Mutating a minibinder against a universal stress protein

The target was a universal stress protein from Burkholderiaceae.

Target sequence: MSYKTLLVHLDDSERCQARVELALNLAGRWNAHLIGLYVVCQDLLEPLFRPGEPLELTAYERLCDARRKQAEARLLAAAERAGRRVEWRAPARP

Starting binder sequence: SEFKKLLEDYNIFIIDGMTYEEFKNMFGAGSPKYSKKAKKLYNLLSQISKTEDDDELYIIFQKIKKVLKN

This is the structural model for those sequences.
Amino acid sequence: MSYKTLLVHLDDSERCQARVELALNLAGRWNAHLIGLYVVCQDLLEPLFRPGEPLELTAYERLCDARRKQAEARLLAAAERAGRRVEWRAPARP
Amino acid sequence: SEFKKLLEDYNIFIIDGMTYEEFKNMFGAGSPKYSKKAKKLYNLLSQISKTEDDDELYIIFQKIKKVLKN
């Protein structure tokens, strides 16, 4: 059996780009499929849960959507530079 | 070993294309802690390849992280 699949965790951290580059390198070496699973970093969302301030769910959802789009663009750009296709996965809610 | 580091430090997971014996040799060699966890990790990683729902995939991912945390 020569088929392998790798999954890399994606977040909004600076270290994430290094993880993505390593994952793409391993996928190339093993001729493996790569899945990127994105999860919004809770630390970036923490101000929306401050006591005494109303939470706007639409603003929360828009922030999560913006983070997902940015992370997807970074993943796809890295994959293009590596000459590989990747699979994007992201949960609907954090 | 390199594969242990991939799981713990880099959050890169090998989820199919490997028999349990191959997995055990890669993650159990030189690590008695991972030898005890190998079957549980293998079963969780094998579930990822069968999961179509992204919310379910995230739940399995969190279970794997819990196993590795100990």
């Amino acid at each position: 059996m020569s088929y392998k699949t790798l999954l890399v965790h994606l977040d909004d951290s600076e270290r994430c780009q290094a993880r993505v580059e390593l994952a793409l390198n391993l996928a190339g070496r093993w001729n493996a499929h790569l899945i990127g699973l994105y999860v919004v970093c809770q630390d970036l969302l923490e101000p929306l849960f401050r006591p005494g301030e109303p939470l706007e769910l639409t603003a929360y959802e828009r922030l999560c959507d913006a983070r997902r789009k940015q992370a997807e663009a970074r993943l796809l750009a890295a994959a293009e530079r590596a000459g590989r296709r990747v699979e994007w996965r992201a949960p609907a809610r954090p | 070993s390199e594969f242990k580091k991939l799981l713990e430090d880099y959050n890169i997971f090998i989820i199919d294309g490997m028999t349990y014996e191959e997995f055990k040799n890669m993650f159990g060699a030189g690590s008695p802690k991972y030898s005890k966890k190998a079957k549980k990790l293998y079963n969780l990683l094998s579930q990822i390849s069968k999961t179509e729902d992204d919310d379910e995939l995230y739940i399995i991912f969190q279970k794997i992280k819990k196993v590795l945390k100990n």

All structures and outcomes described here were computed with a structural model, and none was verified by experiment.

Round 1 made the mutation F3I in the binder's first helix, where F3 only grazed target W30. It was predicted to destabilize the complex greatly, so the parent sequence, the best design so far, was kept. The variant had no reliable pose. So faint a contact hardly explains this, though the ring may have supported the binder's own fold.

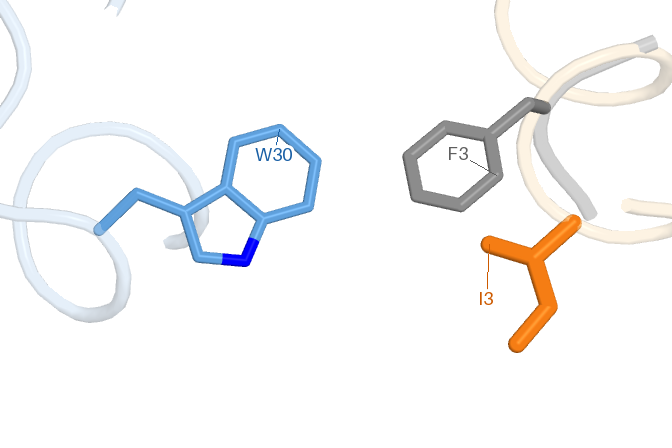
F3I beside target W30, with the old side chain gray, the new one orange and target residues blue. Each close-up shows one of several predicted models, with close polar atoms joined by dashes; the text follows the consensus of the predictions, so the two can differ.

Round 2 paired D16T in the binder's strand with I48Q in its third helix. D16 lay against target K4 and T5 and hydrogen-bonded to T5, while I48 touched target L7. The result was a large predicted loss. No dependable pose emerged; a polar glutamine may suit L7 poorly, but either mutation could have been responsible.

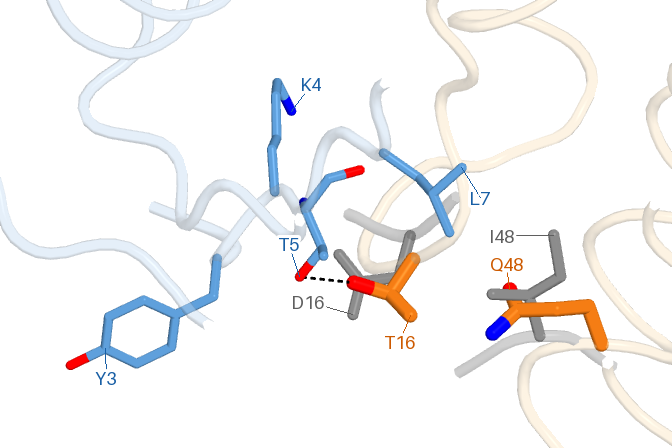
D16T and I48Q with target Y3, K4, T5 and L7.

Round 3 returned to the binder's light contact with target W30, this time with F3L. The predicted effect was strongly negative, and the binding geometry was uncertain. Since neither leucine nor isoleucine could replace phenylalanine, its size or flat shape probably mattered beyond hydrophobicity.

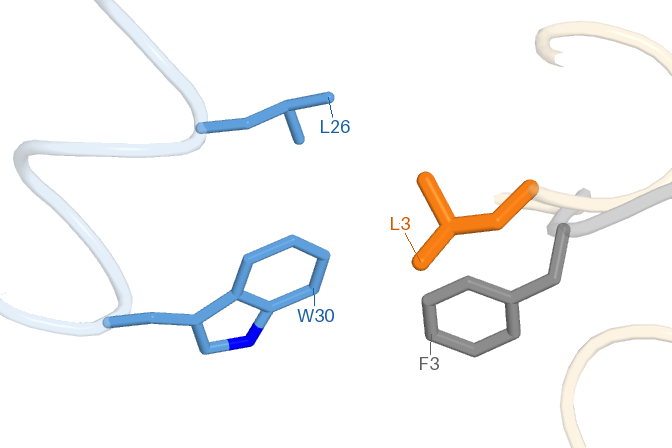
F3L near target L26 and W30.

In round 4, F61S replaced a ring in the binder's fourth helix that rested on target H9 and L37. This was predicted to be highly damaging. The variant could not be placed with confidence, but a small, polar serine would presumably leave that patch uncovered.

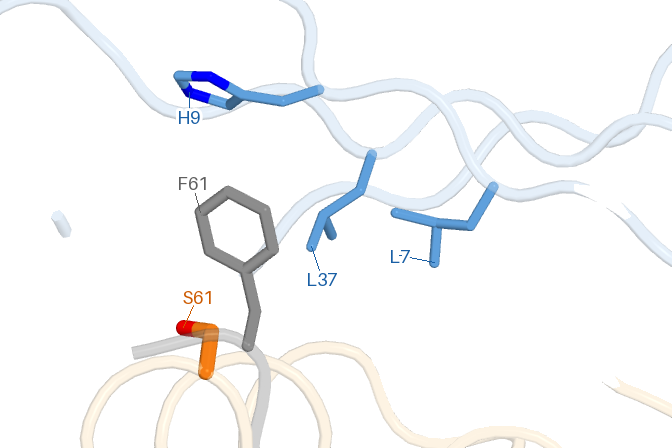
F61S overlaid on the parent's pose, with target L7, H9 and L37.

Round 5 tested D54Y in the same helix. D54 touched target R89 and A90, forming a salt bridge with the former and a hydrogen bond to the latter's backbone. The mutation was predicted to destabilize the complex, and its pose was unresolved. Losing the negative charge opposite R89 was a plausible cause.

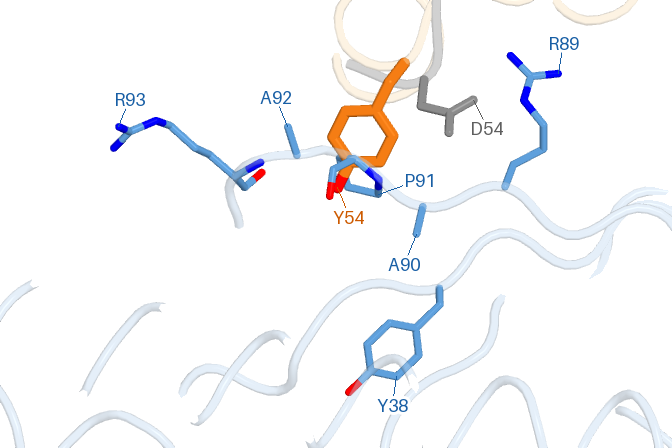
D54Y overlaid on the parent's pose, near target R89, A90 and P91.

Round 6 changed the same salt-bridging aspartate with D54S and added T51S in the preceding loop, where T51 made a backbone hydrogen bond to target R89. Together they gave a predicted loss, without a trustworthy pose. This again fitted a need for charge at binder position 54, although T51S may have contributed.

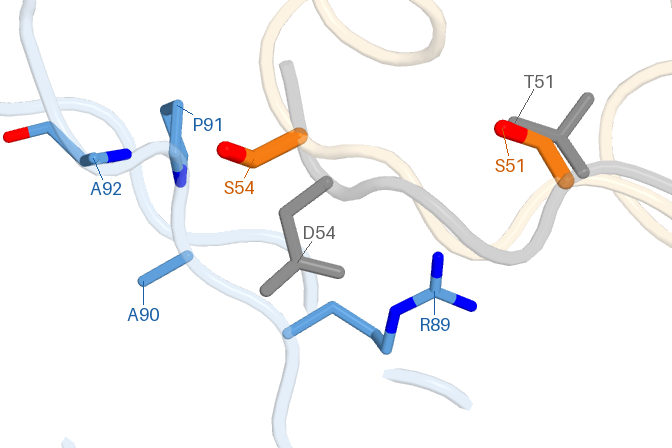
D54S and T51S overlaid on the parent's pose, near target R89 and A90.

Round 7 introduced I12L in the binder's strand, where I12 nestled among target V8, L22, A23 and L26. Its predicted effect was negative. The new contacts could not be established, but leucine branches farther from the backbone and may fit both the pocket and the strand less well.

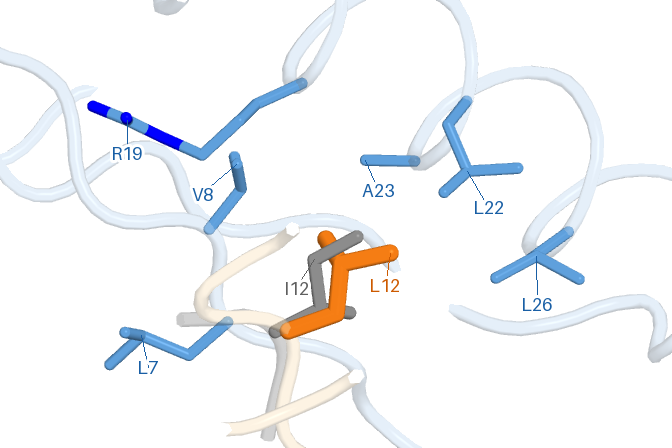
I12L among target V8, L22, A23 and L26.

Round 8 combined I15V in the strand with I48G in the third helix. Both isoleucines touched target L7, and I15 also lay against target T5 and paired with its backbone. The pair was predicted to be very damaging, leaving no clear pose. Both mutations removed hydrophobic bulk, and glycine may also have loosened the helix, but their effects were not separated.

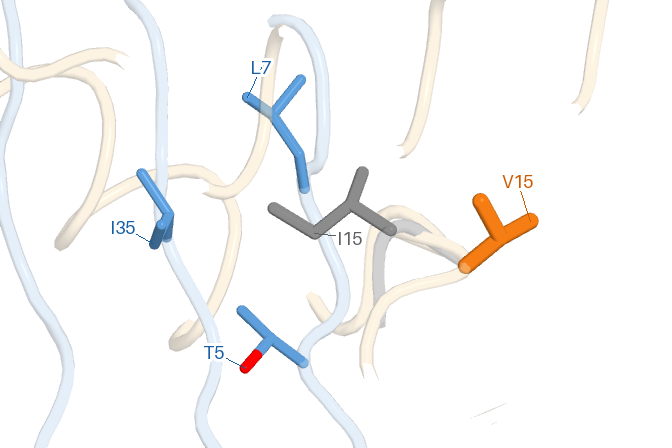
I15V overlaid on the parent's pose, with target T5, L7 and I35.

Round 9 made I14P at a strand position that contacted target L6 and W30. It was predicted to stabilize the complex and entered the parent sequence. P14 touched target Y3 and L6, and binder M18 gained a contact with target M1. Proline often disrupts strands because it lacks a backbone NH, but here its neighbors supplied the backbone bonds to the target, so it may have added useful rigidity at little cost.

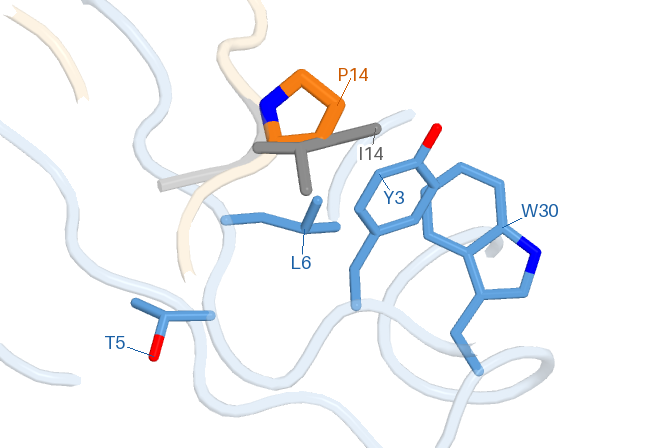
I14P with target Y3, L6 and W30.

Round 10 joined D9N in the first helix to D55Y in the fourth. D9 just brushed target R15, whereas D55 sat against target P91 and hydrogen-bonded to the backbone of A92. A large predicted loss followed, with no convincing pose. Tyrosine may have been too bulky to keep that bond, though this round alone could not assign the blame.

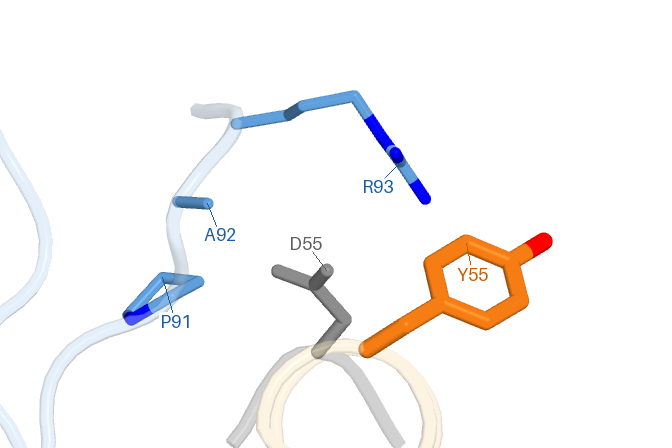
D55Y overlaid on the parent's pose, near target P91, A92 and R93.

Round 11 tried Y10N in the first helix, where Y10 leaned on target L22 and made a backbone hydrogen bond to target R19. The mutation was predicted to be damaging. N10 kept both interactions and binder I15 gained contact with target L7, but binder P14 lost target L6, and binder M18 and M26 lost target M1. The smaller side chain may have shifted how the binder sat.

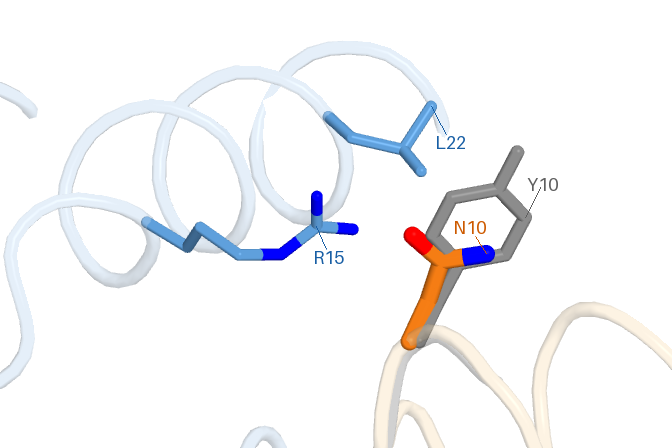
Y10N near target R15 and L22.

Round 12 applied D9N alone, at the binder's marginal contact with target R15. The predicted effect was negative, though less so than in round 10, suggesting that D55Y had added harm there. N9 held no consistent target contact, and binder M18 lost target M1, although binder D16 gained a hydrogen bond to the backbone of target T5. Removing the charge may have weakened a longer-range attraction to R15.

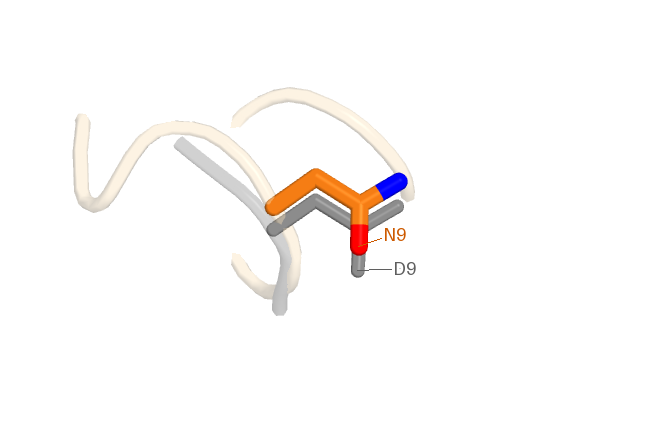
D9N, with no target residue close enough to be drawn.

In round 13, D55S shortened the fourth-helix residue that met target P91 and bonded to the backbone of A92. This was predicted to destabilize the complex. S55 scarcely reached A92, and although binder D54 picked up P91, binder P14 and M18 lost target L6 and M1, respectively. Aspartate probably offered a reach and polarity that neither serine nor tyrosine reproduced.

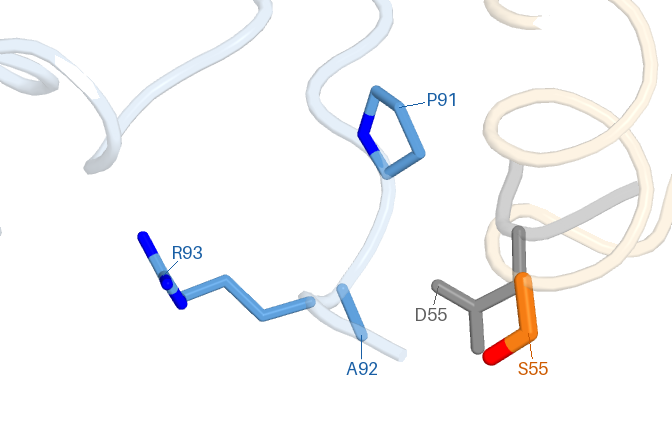
D55S beside target P91, A92 and R93.

Round 14 coupled Y10I in the first helix with I12Q in the strand. Y10 touched target L22 and made a backbone bond to R19, while I12 sat among target V8, R19, L22, A23 and L26. The predicted loss was large, and the pose was indeterminate. Burying a polar amide in that mostly hydrophobic pocket was a likely cost, but Y10I could also have mattered.

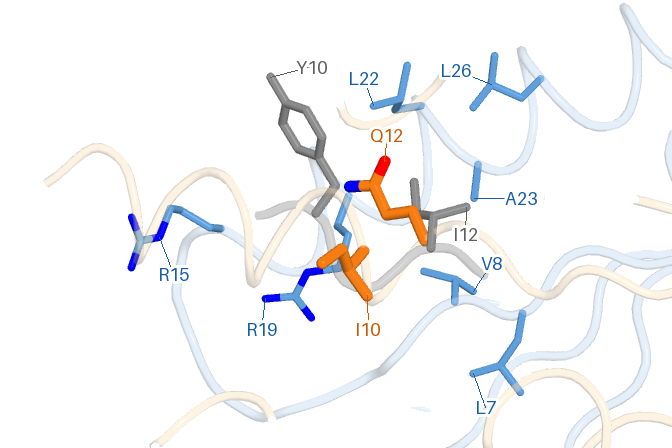
I12Q and Y10I with target V8, R19, L22, A23 and L26.

Round 15 placed M26E in the binder's second helix, where methionine contacted target M1. The mutation was predicted to be advantageous and was carried forward with I14P. E26 still touched M1, so the contacts did not explain the gain. Glutamate may simply have suited a partly exposed position.

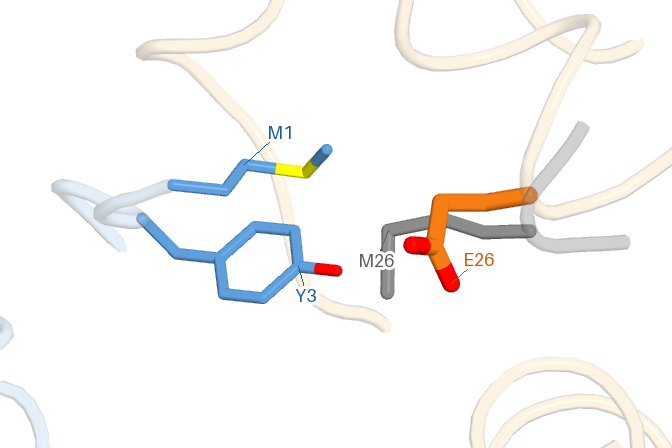
M26E near target M1 and Y3.

Round 16 repeated Y10N on the new parent sequence, in which Y10 rested on target L22. The predicted effect was strongly negative. N10 retained L22 and binder I15 gained target L7, but binder I12, P14 and L57 lost target R19, L6 and L7, respectively. As before, the harm appeared to be spread across the interface.

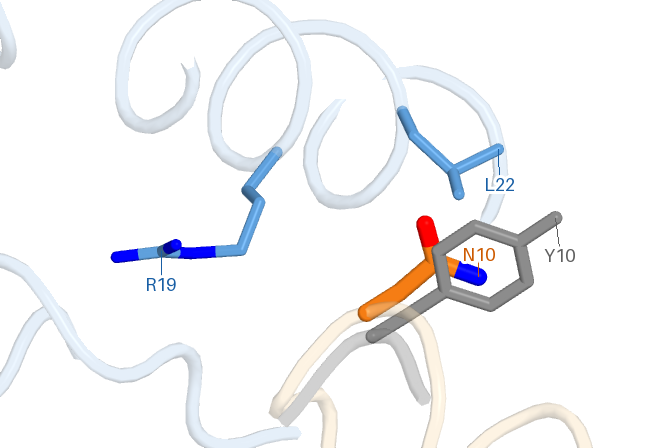
Y10N beside target R19 and L22.

Round 17 combined Y10N with M18W in the loop after the binder's strand. Y10 touched target L22, and M18 touched target Y3. The pair brought a predicted gain, and both joined the parent sequence. W18 lay against target K4, T5, L6 and W30, while N10 touched target R19 and L22 and made a backbone hydrogen bond to R19. Binder D16 and G17 gained backbone bonds to target T5 and K4, and binder I15 met target L7, although binder F3, I12 and F13 lost packing against target Y3, R19 and L7, respectively. Because Y10N alone had harmed the same parent, tryptophan probably drove the gain, its broad ring anchoring the loop and extending the strand pairing. Whether N10 helped alongside it remained unknown.

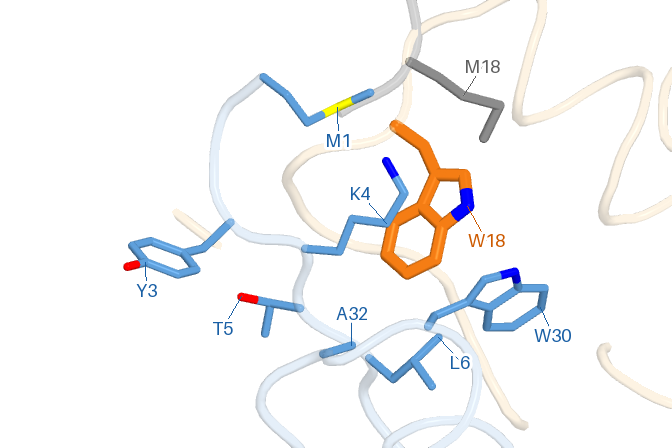
M18W with target Y3, K4, T5, L6 and W30.

Round 18 made I15E in the strand, where I15 paired with the backbone of target T5 and touched T5 and L7. It was predicted to destabilize the complex severely and was discarded. No reliable pose was found, plausibly because burying a charge against L7 is costly.

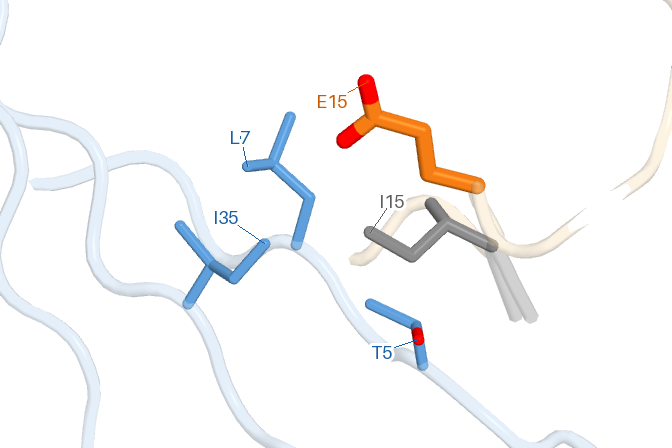
I15E near target T5, L7 and I35.

The best design carried Y10N, I14P, M18W and M26E, a large predicted gain over the start, with a confidently modelled interface.

Final binder sequence: SEFKKLLEDNNIFPIDGWTYEEFKNEFGAGSPKYSKKAKKLYNLLSQISKTEDDDELYIIFQKIKKVLKN

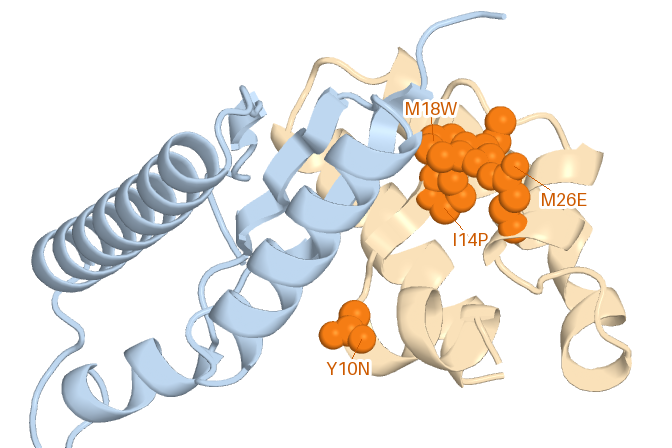
The final complex, with the target pale blue, the binder pale orange and side chains that differ from the start as orange spheres.

For this target, the predictions favored a binder strand whose N11, F13, I15 and D16 paired with the target backbone at H9, L7 and T5. Around it they favored hydrophobic side chains: isoleucine at binder position 12 for the pocket of target V8, L22, A23 and L26, isoleucine at 15 against target L7, phenylalanine at 61 over target H9 and L37, and tryptophan at 18 beside target L6 and W30. Proline was preferred at 14, perhaps for its backbone shape.

At the edges, the predictions favored acidic binder residues: D54 for target R89, D55 for the backbone of target A92, and D9 near target R15. In the final model, binder E22 also formed a salt bridge with target K4, and binder E26 hydrogen-bonded to target W30. The predictions argued against polar or smaller side chains at the hydrophobic contacts, removing those aspartates, replacing binder F3 with an aliphatic residue, or introducing N10 without W18.